Student: The target is a nuclear transport factor 2 family protein from Myxococcaceae: MLKPLATCLMLLALAAHAAAPKPEDAVIEALHAGCEAFRTGNESLAAGFLGDGFTLTDTSGNVTTREQTLLELRNKEPRYEVFRNHDMKVRLYGDTAVVNGITSLKGVAGGKPFTSELRFTDTLIKRNGKWRLVASHVSPLPKPKEEKQGRAAPAGR

The starting binder is a nanobody of 124 residues: QVQLVESGGGLVQAGGSLRLSCAASGWTFSVSLMGWYRQAPGKQRELVAAIRSDGSTNYGDSVKGRFTISRGNAKNTVYLQMNSLSVEDTAVYYCARWFPFLVDASGDAIAAYWGQGTQVTVSS

Co-folded model of the target and the binder:
């Protein structure tokens, strides 16, 4: 008597473990879509991504609001050429997510080109099946070696 | 376009006071980080004072206690009250606005928008 059933069950069990989308993938996808909204200056997509009461704490310790962020996009100042999140690590707490990652930026502000590398901590909430950004905090990362440029010193941290 | 226009510079005797104003127009918002820099002849531009959207302030060491930065958000204006002036305060004073993500290679924030400057001359 052959025992083909045990072999078939083992193969079926392995096939049944084919990867399902992780819940973290939805958070990462939302953050990528948010990056594209900012890179393209799409205020409508950004408004759908930013949650009520959204705040950004920036590298100088200043806090900007959802309204200011959307107004800057409407006015296309600054203008982004690169707005890319990477090295993201997601922690889920039910309908709340905390994400650490790196944002690489390139664009034009005040008529002058810039680049930045920023460590971020983002907090997202899920409402009506969609992840929305409610808080962002960024800190500067050292850039790779580059030629120095003359620059005015910033207001304190 | 963001425009920053300084006024209130001029000649003043040592020990005197002067008040600078910076009118912001166009896209400058009350929630922006704003400040003042100065550049004396033959010297590098240096931070004088900055004020955040929540009203918190920072000062350069050489002006702490003598200068006061403030903002009138209804008028989109930033002020610098300068008291106890000395000849070392002689410089062109520039209004500046920071952009949240603009940093240099060392990670320091950089002002993205500058006014034309206003001359302050302190005579002995």
């Amino acid at each position: 008597m052959l025992k083909p059933l045990a072999t078939c069950l083992m193969l079926l069990a392995l096939a049944a473990h084919a990867a399902a989308p992780k819940p973290e993938d939805a958070v990462i996808e939302a953050l990528h879509a948010g990056c594209e909204a900012f890179r393209t200056g799409n205020e409508s997509l950004a408004a759908g991504f930013l949650g009520d009461g959204f705040t950004l704490t920036d590298t100088s310790g200043n806090v900007t609001t959802r309204e200011q962020t959307l107004l800057e996009l409407r006015n296309k100042e600054p203008r982004y050429e690169v707005f890319r999140n990477h090295d993201m690590k997601v922690r889920l707490y039910g309908d709340t997510a905390v994400v650490n990652g790196i944002t690489s930026l390139k664009g034009v502000a005040g008529g002058k080109p810039f680049t930045s590398e920023l460590r971020f901590t983002d907090t997202l909430i899920k409402r009506n099946g969609k992840w929305r950004l409610v808080a962002s905090h960024v800190s500067p990362l050292p850039k790779p070696k580059e030629e120095k440029q003359g620059r005015a010193a910033p207001a304190g941290r | 376009q963001v425009q920053l226009v300084e006024s209130g510079g001029g000649l003043v005797q040592a020990g005197g006071s002067l008040r600078l104003s910076c009118a912001a127009s166009g896209w400058t918002f009350s929630v922006s980080l704003m400040g003042w820099y100065r550049q004396a002849p033959g010297k590098q531009r240096e931070l004088v004072a900055a004020i955040r959207s929540d009203g918190s302030t920072n000062y350069g060491d050489s002006v702490k206690g003598r200068f006061t930065i403030s903002r009138g958000n209804a008028k989109n204006t930033v002020y610098l009250q300068m008291n106890s002036l000395s000849v070392e305060d002689t410089a062109v004073y520039y209004c500046a606005r920071w952009f949240p993500f603009l940093v240099d290679a060392s990670g320091d924030a950089i002002a993205a928008y500058w006014g034309q400057g206003t001359q302050v001359t302190v005579s002995s």

How does it sit on the target?

Tutor: Every structure and binding outcome here is computed, not measured. Numbering runs sequentially along each chain, not by an antibody scheme.

The binder's CDR3 loop sets F101 among the target's L56, Y80, L105, L118 and V138, a largely hydrophobic pocket. Binder F99 and P100 lie alongside, and R97 forms a salt bridge with target E72 on a helix. CDR1 and CDR2 meet the target around the strand residue N62.

Student: Binder S53, in CDR2, hydrogen-bonds to target N62 and the backbone of V63. Is S53Y likely to hurt the interaction?

Tutor: Yes, it is predicted to hurt, so serine stays. The variant has no reliable pose, but a bulky tyrosine probably cannot put its hydroxyl where serine's meets the strand.

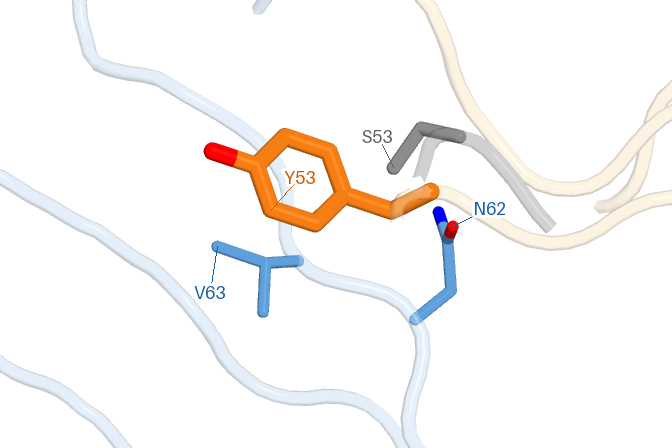
S53Y beside target N62 and V63, with the old side chain gray, the new one orange and target residues blue. These views use one predicted model apiece and draw its polar contacts as dashes; only those that persist from model to model count as bonds in the text.

Student: Binder F99 touches target P78, Y80, A109 and F114, while F101 occupies the pocket. Does binding survive F99V with F101W intact?

Tutor: No, it is expected to weaken, and neither edit is kept. The new contacts are uncertain. Tryptophan may overfill the pocket, though this trial cannot separate the edits.

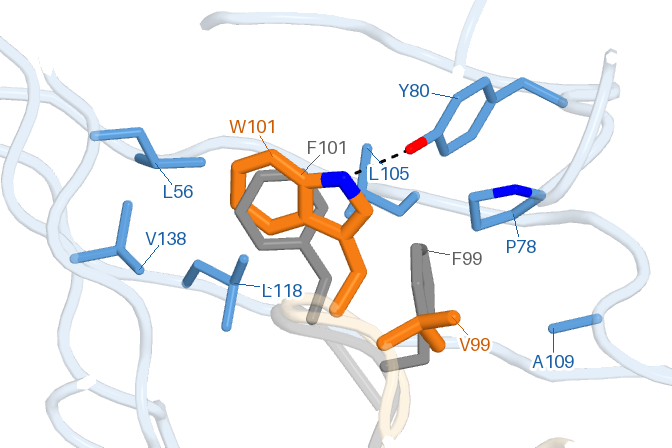
F99V and F101W with target L56, P78, Y80, L105, A109, L118 and V138.

Student: The binder's own A109, in CDR3, rests against target S60. What is the expected outcome of A109E?

Tutor: Predicted binding is impaired relative to the working design, our best so far, which keeps alanine. Glutamate cannot be placed with confidence; it may be too long or too costly to desolvate against this target loop.

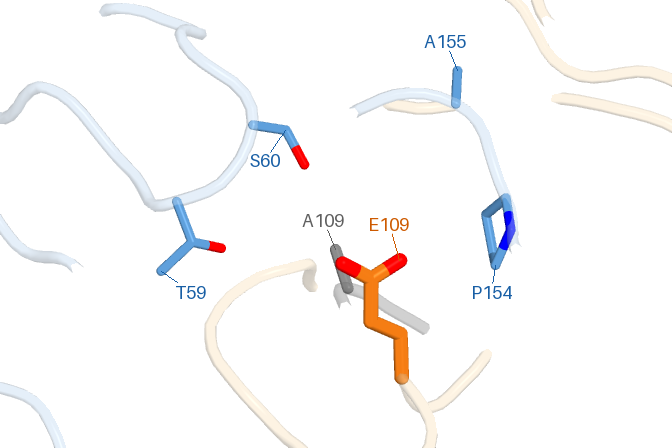
A109E near target T59, S60, P154 and A155.

Student: Besides filling the pocket, binder F101 hydrogen-bonds through its backbone to target S116. Is F101P likely to hurt?

Tutor: Yes, modelled binding weakens, and the edit is dropped. No dependable pose emerges. Proline reaches less far, constrains the loop and lacks a backbone NH, so both packing and hydrogen bonding could suffer.

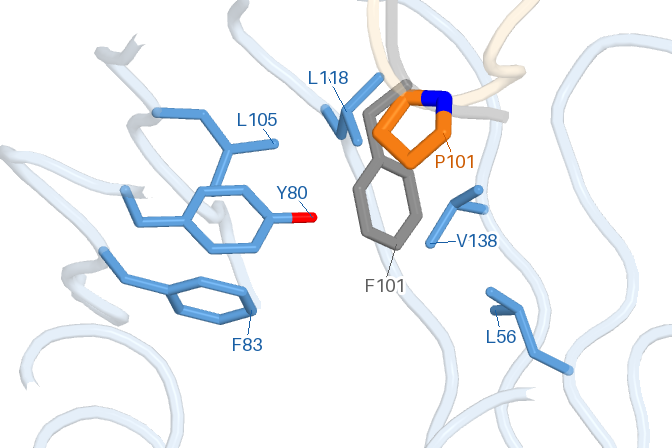
F101P among target L56, Y80, F83, L105, L118 and V138.

Student: Binder L33, in CDR1, lies against target N62 and A155. Does binding survive L33Q?

Tutor: Yes, and it is predicted to improve, so L33Q enters the working design. Glutamine hydrogen-bonds to target S60. The pose shifts, parting binder F99 from target F114 and binder A105 from target E146. An amide plausibly suits this polar patch better than leucine, whose side chain cannot form hydrogen bonds.

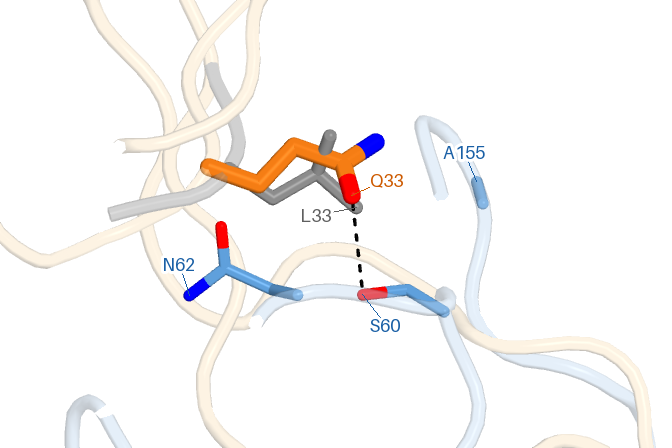
L33Q beside target S60, N62 and A155.

Student: Binder W27, also in CDR1, contacts target N75. How should W27F compare with the working design?

Tutor: Binding is computed to be comparable, and tryptophan stays. The smaller ring only grazes target E77. In a shifted pose, binder T28 gains a hydrogen bond to target N75, and binder R97 a salt bridge to target E77. Meanwhile, binder Y113 loses its hydrogen bond to E77, and binder V103 and A109 leave target T59 and S60. The gains and losses may cancel.

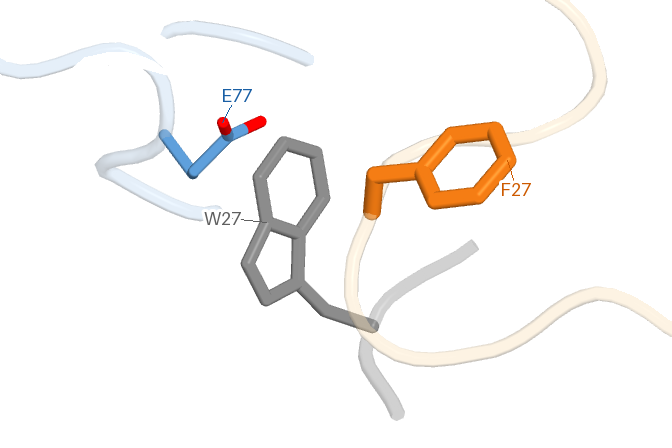
W27F near target E77, with the old binder laid onto the new pose.

Student: Binder F101 now touches target F83 along with L56, L105, L118 and V138. Binder A112, also in CDR3, just brushes target A109 and G110. Would F101V with A112V hurt?

Tutor: Yes, the prediction is worse, so both are discarded. The variant's placement is unclear. Valine may be too short for the pocket, but the added bulk at 112 could also contribute.

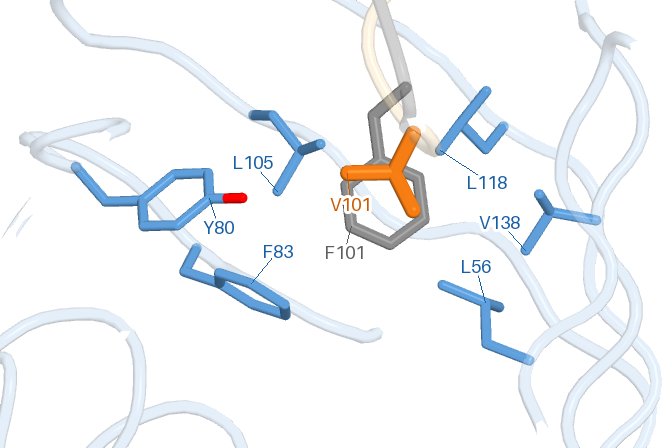
F101V among target L56, Y80, F83, L105, L118 and V138.

Student: In CDR3, F99 now rests on target E77 and P78, and binder D104 scarcely reaches target K143. Does binding withstand F99N with D104Q?

Tutor: No, predicted binding weakens greatly, and the working design is unchanged. There is no trustworthy pose to inspect. Polar asparagine may be a poor partner for the ring of target P78, although neither edit can be blamed alone.

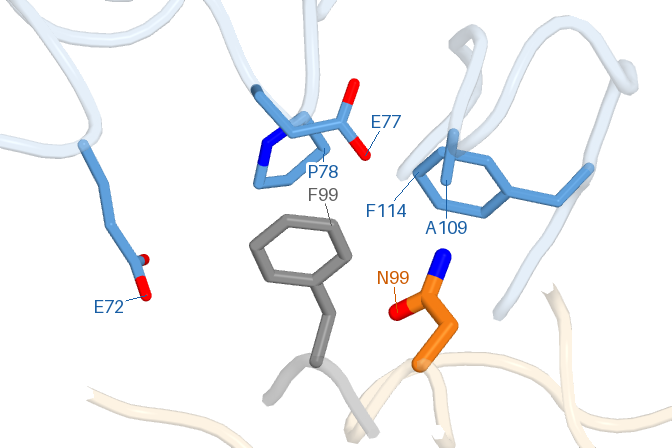
F99N near target E72, E77, P78, A109 and F114.

Student: Binder P100 sits against target D58, on a strand. What is expected of P100V?

Tutor: Binding is expected to be impaired, so proline stays. Valine still touches target D58 and also reaches L56, so the contacts do not explain the loss. Perhaps proline's rigidity helps shape CDR3 where it enters the pocket.

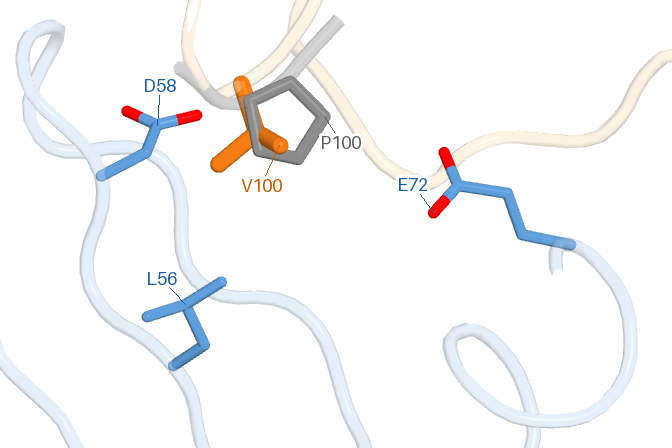
P100V beside target L56, D58 and E72.

Student: In CDR1, F29 makes no lasting target contact, while V31 touches target Q68 and hydrogen-bonds through its backbone to target N62. Is F29I with V31H likely to hurt?

Tutor: Yes, the pair is predicted to hurt and is not kept. The new contacts are unresolved. Histidine might crowd the target helix at Q68, or losing phenylalanine might alter the loop's internal support.

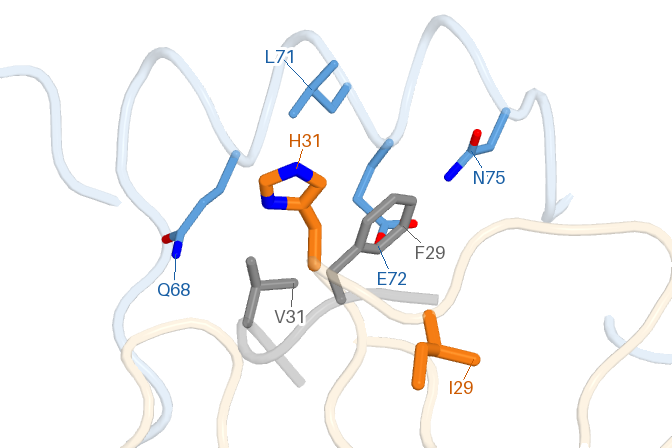
F29I and V31H near target Q68, L71, E72 and N75.

Student: Back at binder P100, against target D58, does binding survive P100Y intact?

Tutor: No, modelled binding falls sharply, and proline again stays. With no credible pose, the reason is an inference: tyrosine gives up proline's constraint, as valine does, and adds a large ring that may not fit.

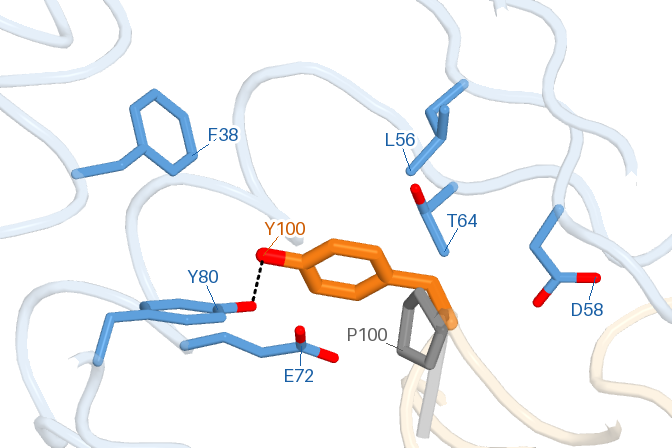
P100Y with target F38, L56, D58, T64, E72 and Y80.

Student: With binder F99 on target E77 and P78, how should F99Y compare with the working design?

Tutor: It is predicted to bind less well and is set aside. Tyrosine contacts target A109 instead, and binder W27 loses touch with target N75. The added hydroxyl may push the ring out of its former seat.

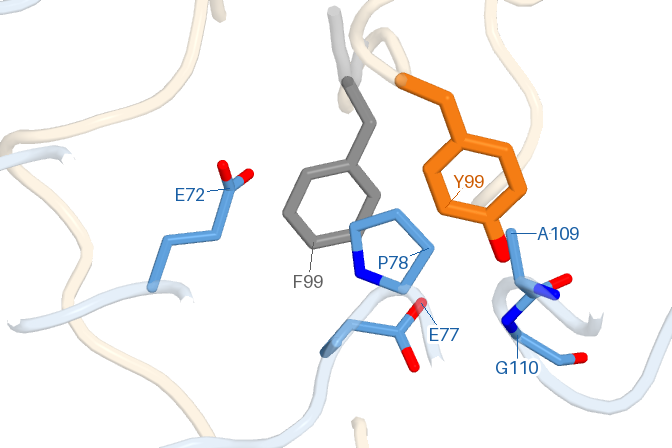
F99Y near target E72, E77, P78, A109 and G110.

Student: Binder R52, in CDR2, hydrogen-bonds to the backbone of target S60 and leans on N62. Would R52F hurt?

Tutor: Yes, computed binding is weaker, so arginine remains. Where phenylalanine would sit is uncertain, but its side chain cannot supply that hydrogen bond, which may account for the loss.

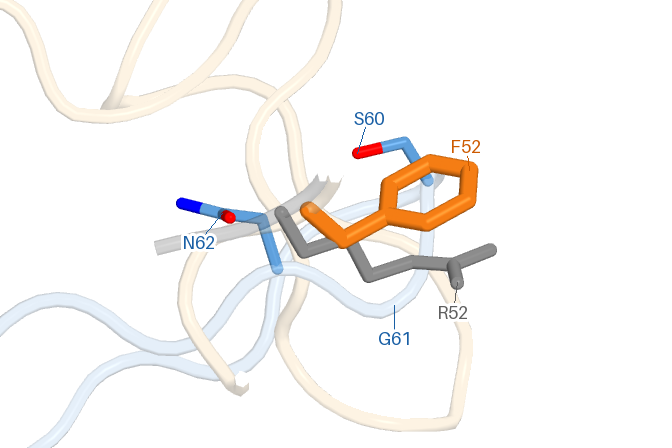
R52F beside target S60, G61 and N62, with the variant laid onto the earlier design's pose.

Student: Binder F101 still contacts target L56, F83, L105, L118 and V138, with its backbone bonded to S116. Does binding survive F101L?

Tutor: Yes, and the prediction improves, so F101L joins L33Q in the working design. Leucine keeps all those contacts. As the pose shifts, binder V103 gains a backbone hydrogen bond to target S116 and packing against L118, and the backbones of binder A105 and target K143 form a hydrogen bond. Binder R52 and A109 lose their packing against target N62 and S60, respectively. Leucine may fill the pocket while letting the neighboring loop settle closer.

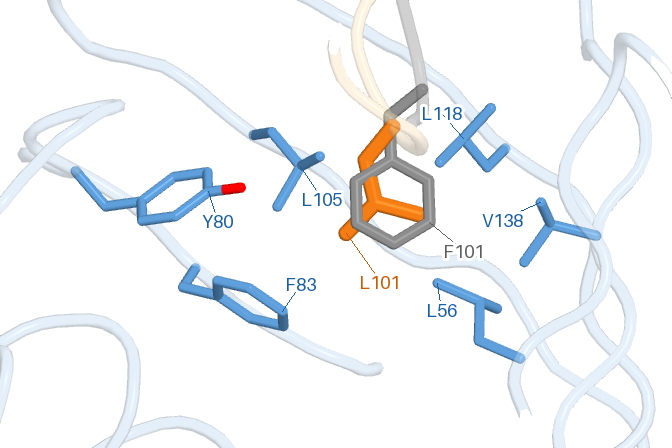
F101L among target L56, Y80, F83, L105, L118 and V138.

Student: Binder F99 touches target E77 and P78, while binder D108, further along CDR3, has no consistent target contact. What is expected of F99V with D108E?

Tutor: Predicted binding improves on the working design, and both edits are carried forward. Valine touches target P78, and glutamate likewise finds no steady partner. The pose shifts: binder W27 reaches target L71, binder R52 regains target N62, and binder A105 loses its bond to target K143.

A compact nonpolar residue at 99 may let the binder seat better, but D108E could share the credit. The earlier loss with F99V may therefore reflect its partner F101W, though the rest of the binder differs too.

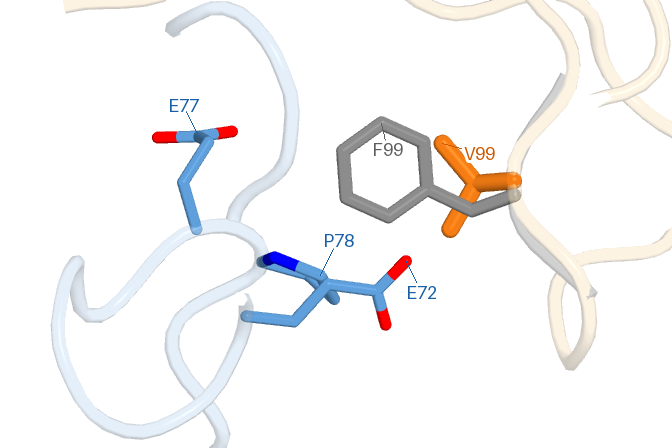
F99V beside target E72, E77 and P78.

Student: Which design ranks best overall?

Tutor: The one carrying L33Q, F99V, F101L and D108E. Its predicted binding is far better than the starting design's, with moderate confidence in the modelled interface. Its sequence is: QVQLVESGGGLVQAGGSLRLSCAASGWTFSVSQMGWYRQAPGKQRELVAAIRSDGSTNYGDSVKGRFTISRGNAKNTVYLQMNSLSVEDTAVYYCARWVPLLVDASGEAIAAYWGQGTQVTVSS

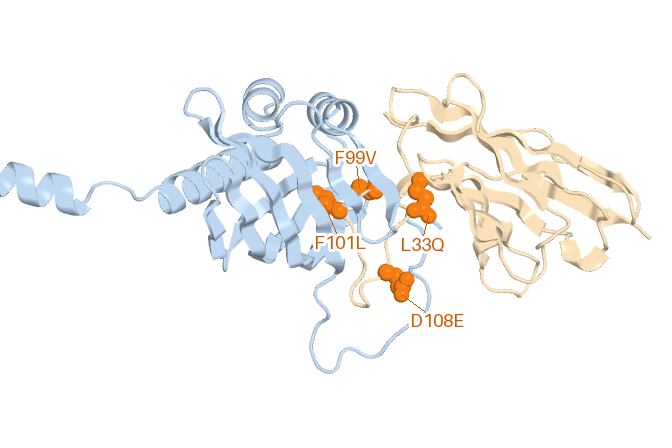
The final complex, with the target pale blue, the binder pale orange and side chains that differ from the start as orange spheres.

Student: What does this target want from a binder?

Tutor: The predictions favor a medium-sized hydrophobic side chain at binder position 101, in the pocket lined by target L56, F83, L105, L118 and V138. Leucine outranks phenylalanine, and proline falls below it, as do valine and tryptophan, though those two appear only in paired edits. At binder position 100, proline is preferred to valine and especially tyrosine, perhaps for loop shape. At 99, valine against target P78 does well together with D108E, whereas tyrosine and the pair containing asparagine are disfavored.

Around target S60, N62 and V63, the predictions favor hydrogen-bonding side chains: binder Q33, R52 and a small S53. Elsewhere, the best design pairs binder R97 and Y113 with target E72 and E77, though no trial edits them, and binder position 27 accepts tryptophan or phenylalanine. The predictions argue against aromatic bulk at binder positions 52, 53 and 100, glutamate at 109, and F29I combined with V31H.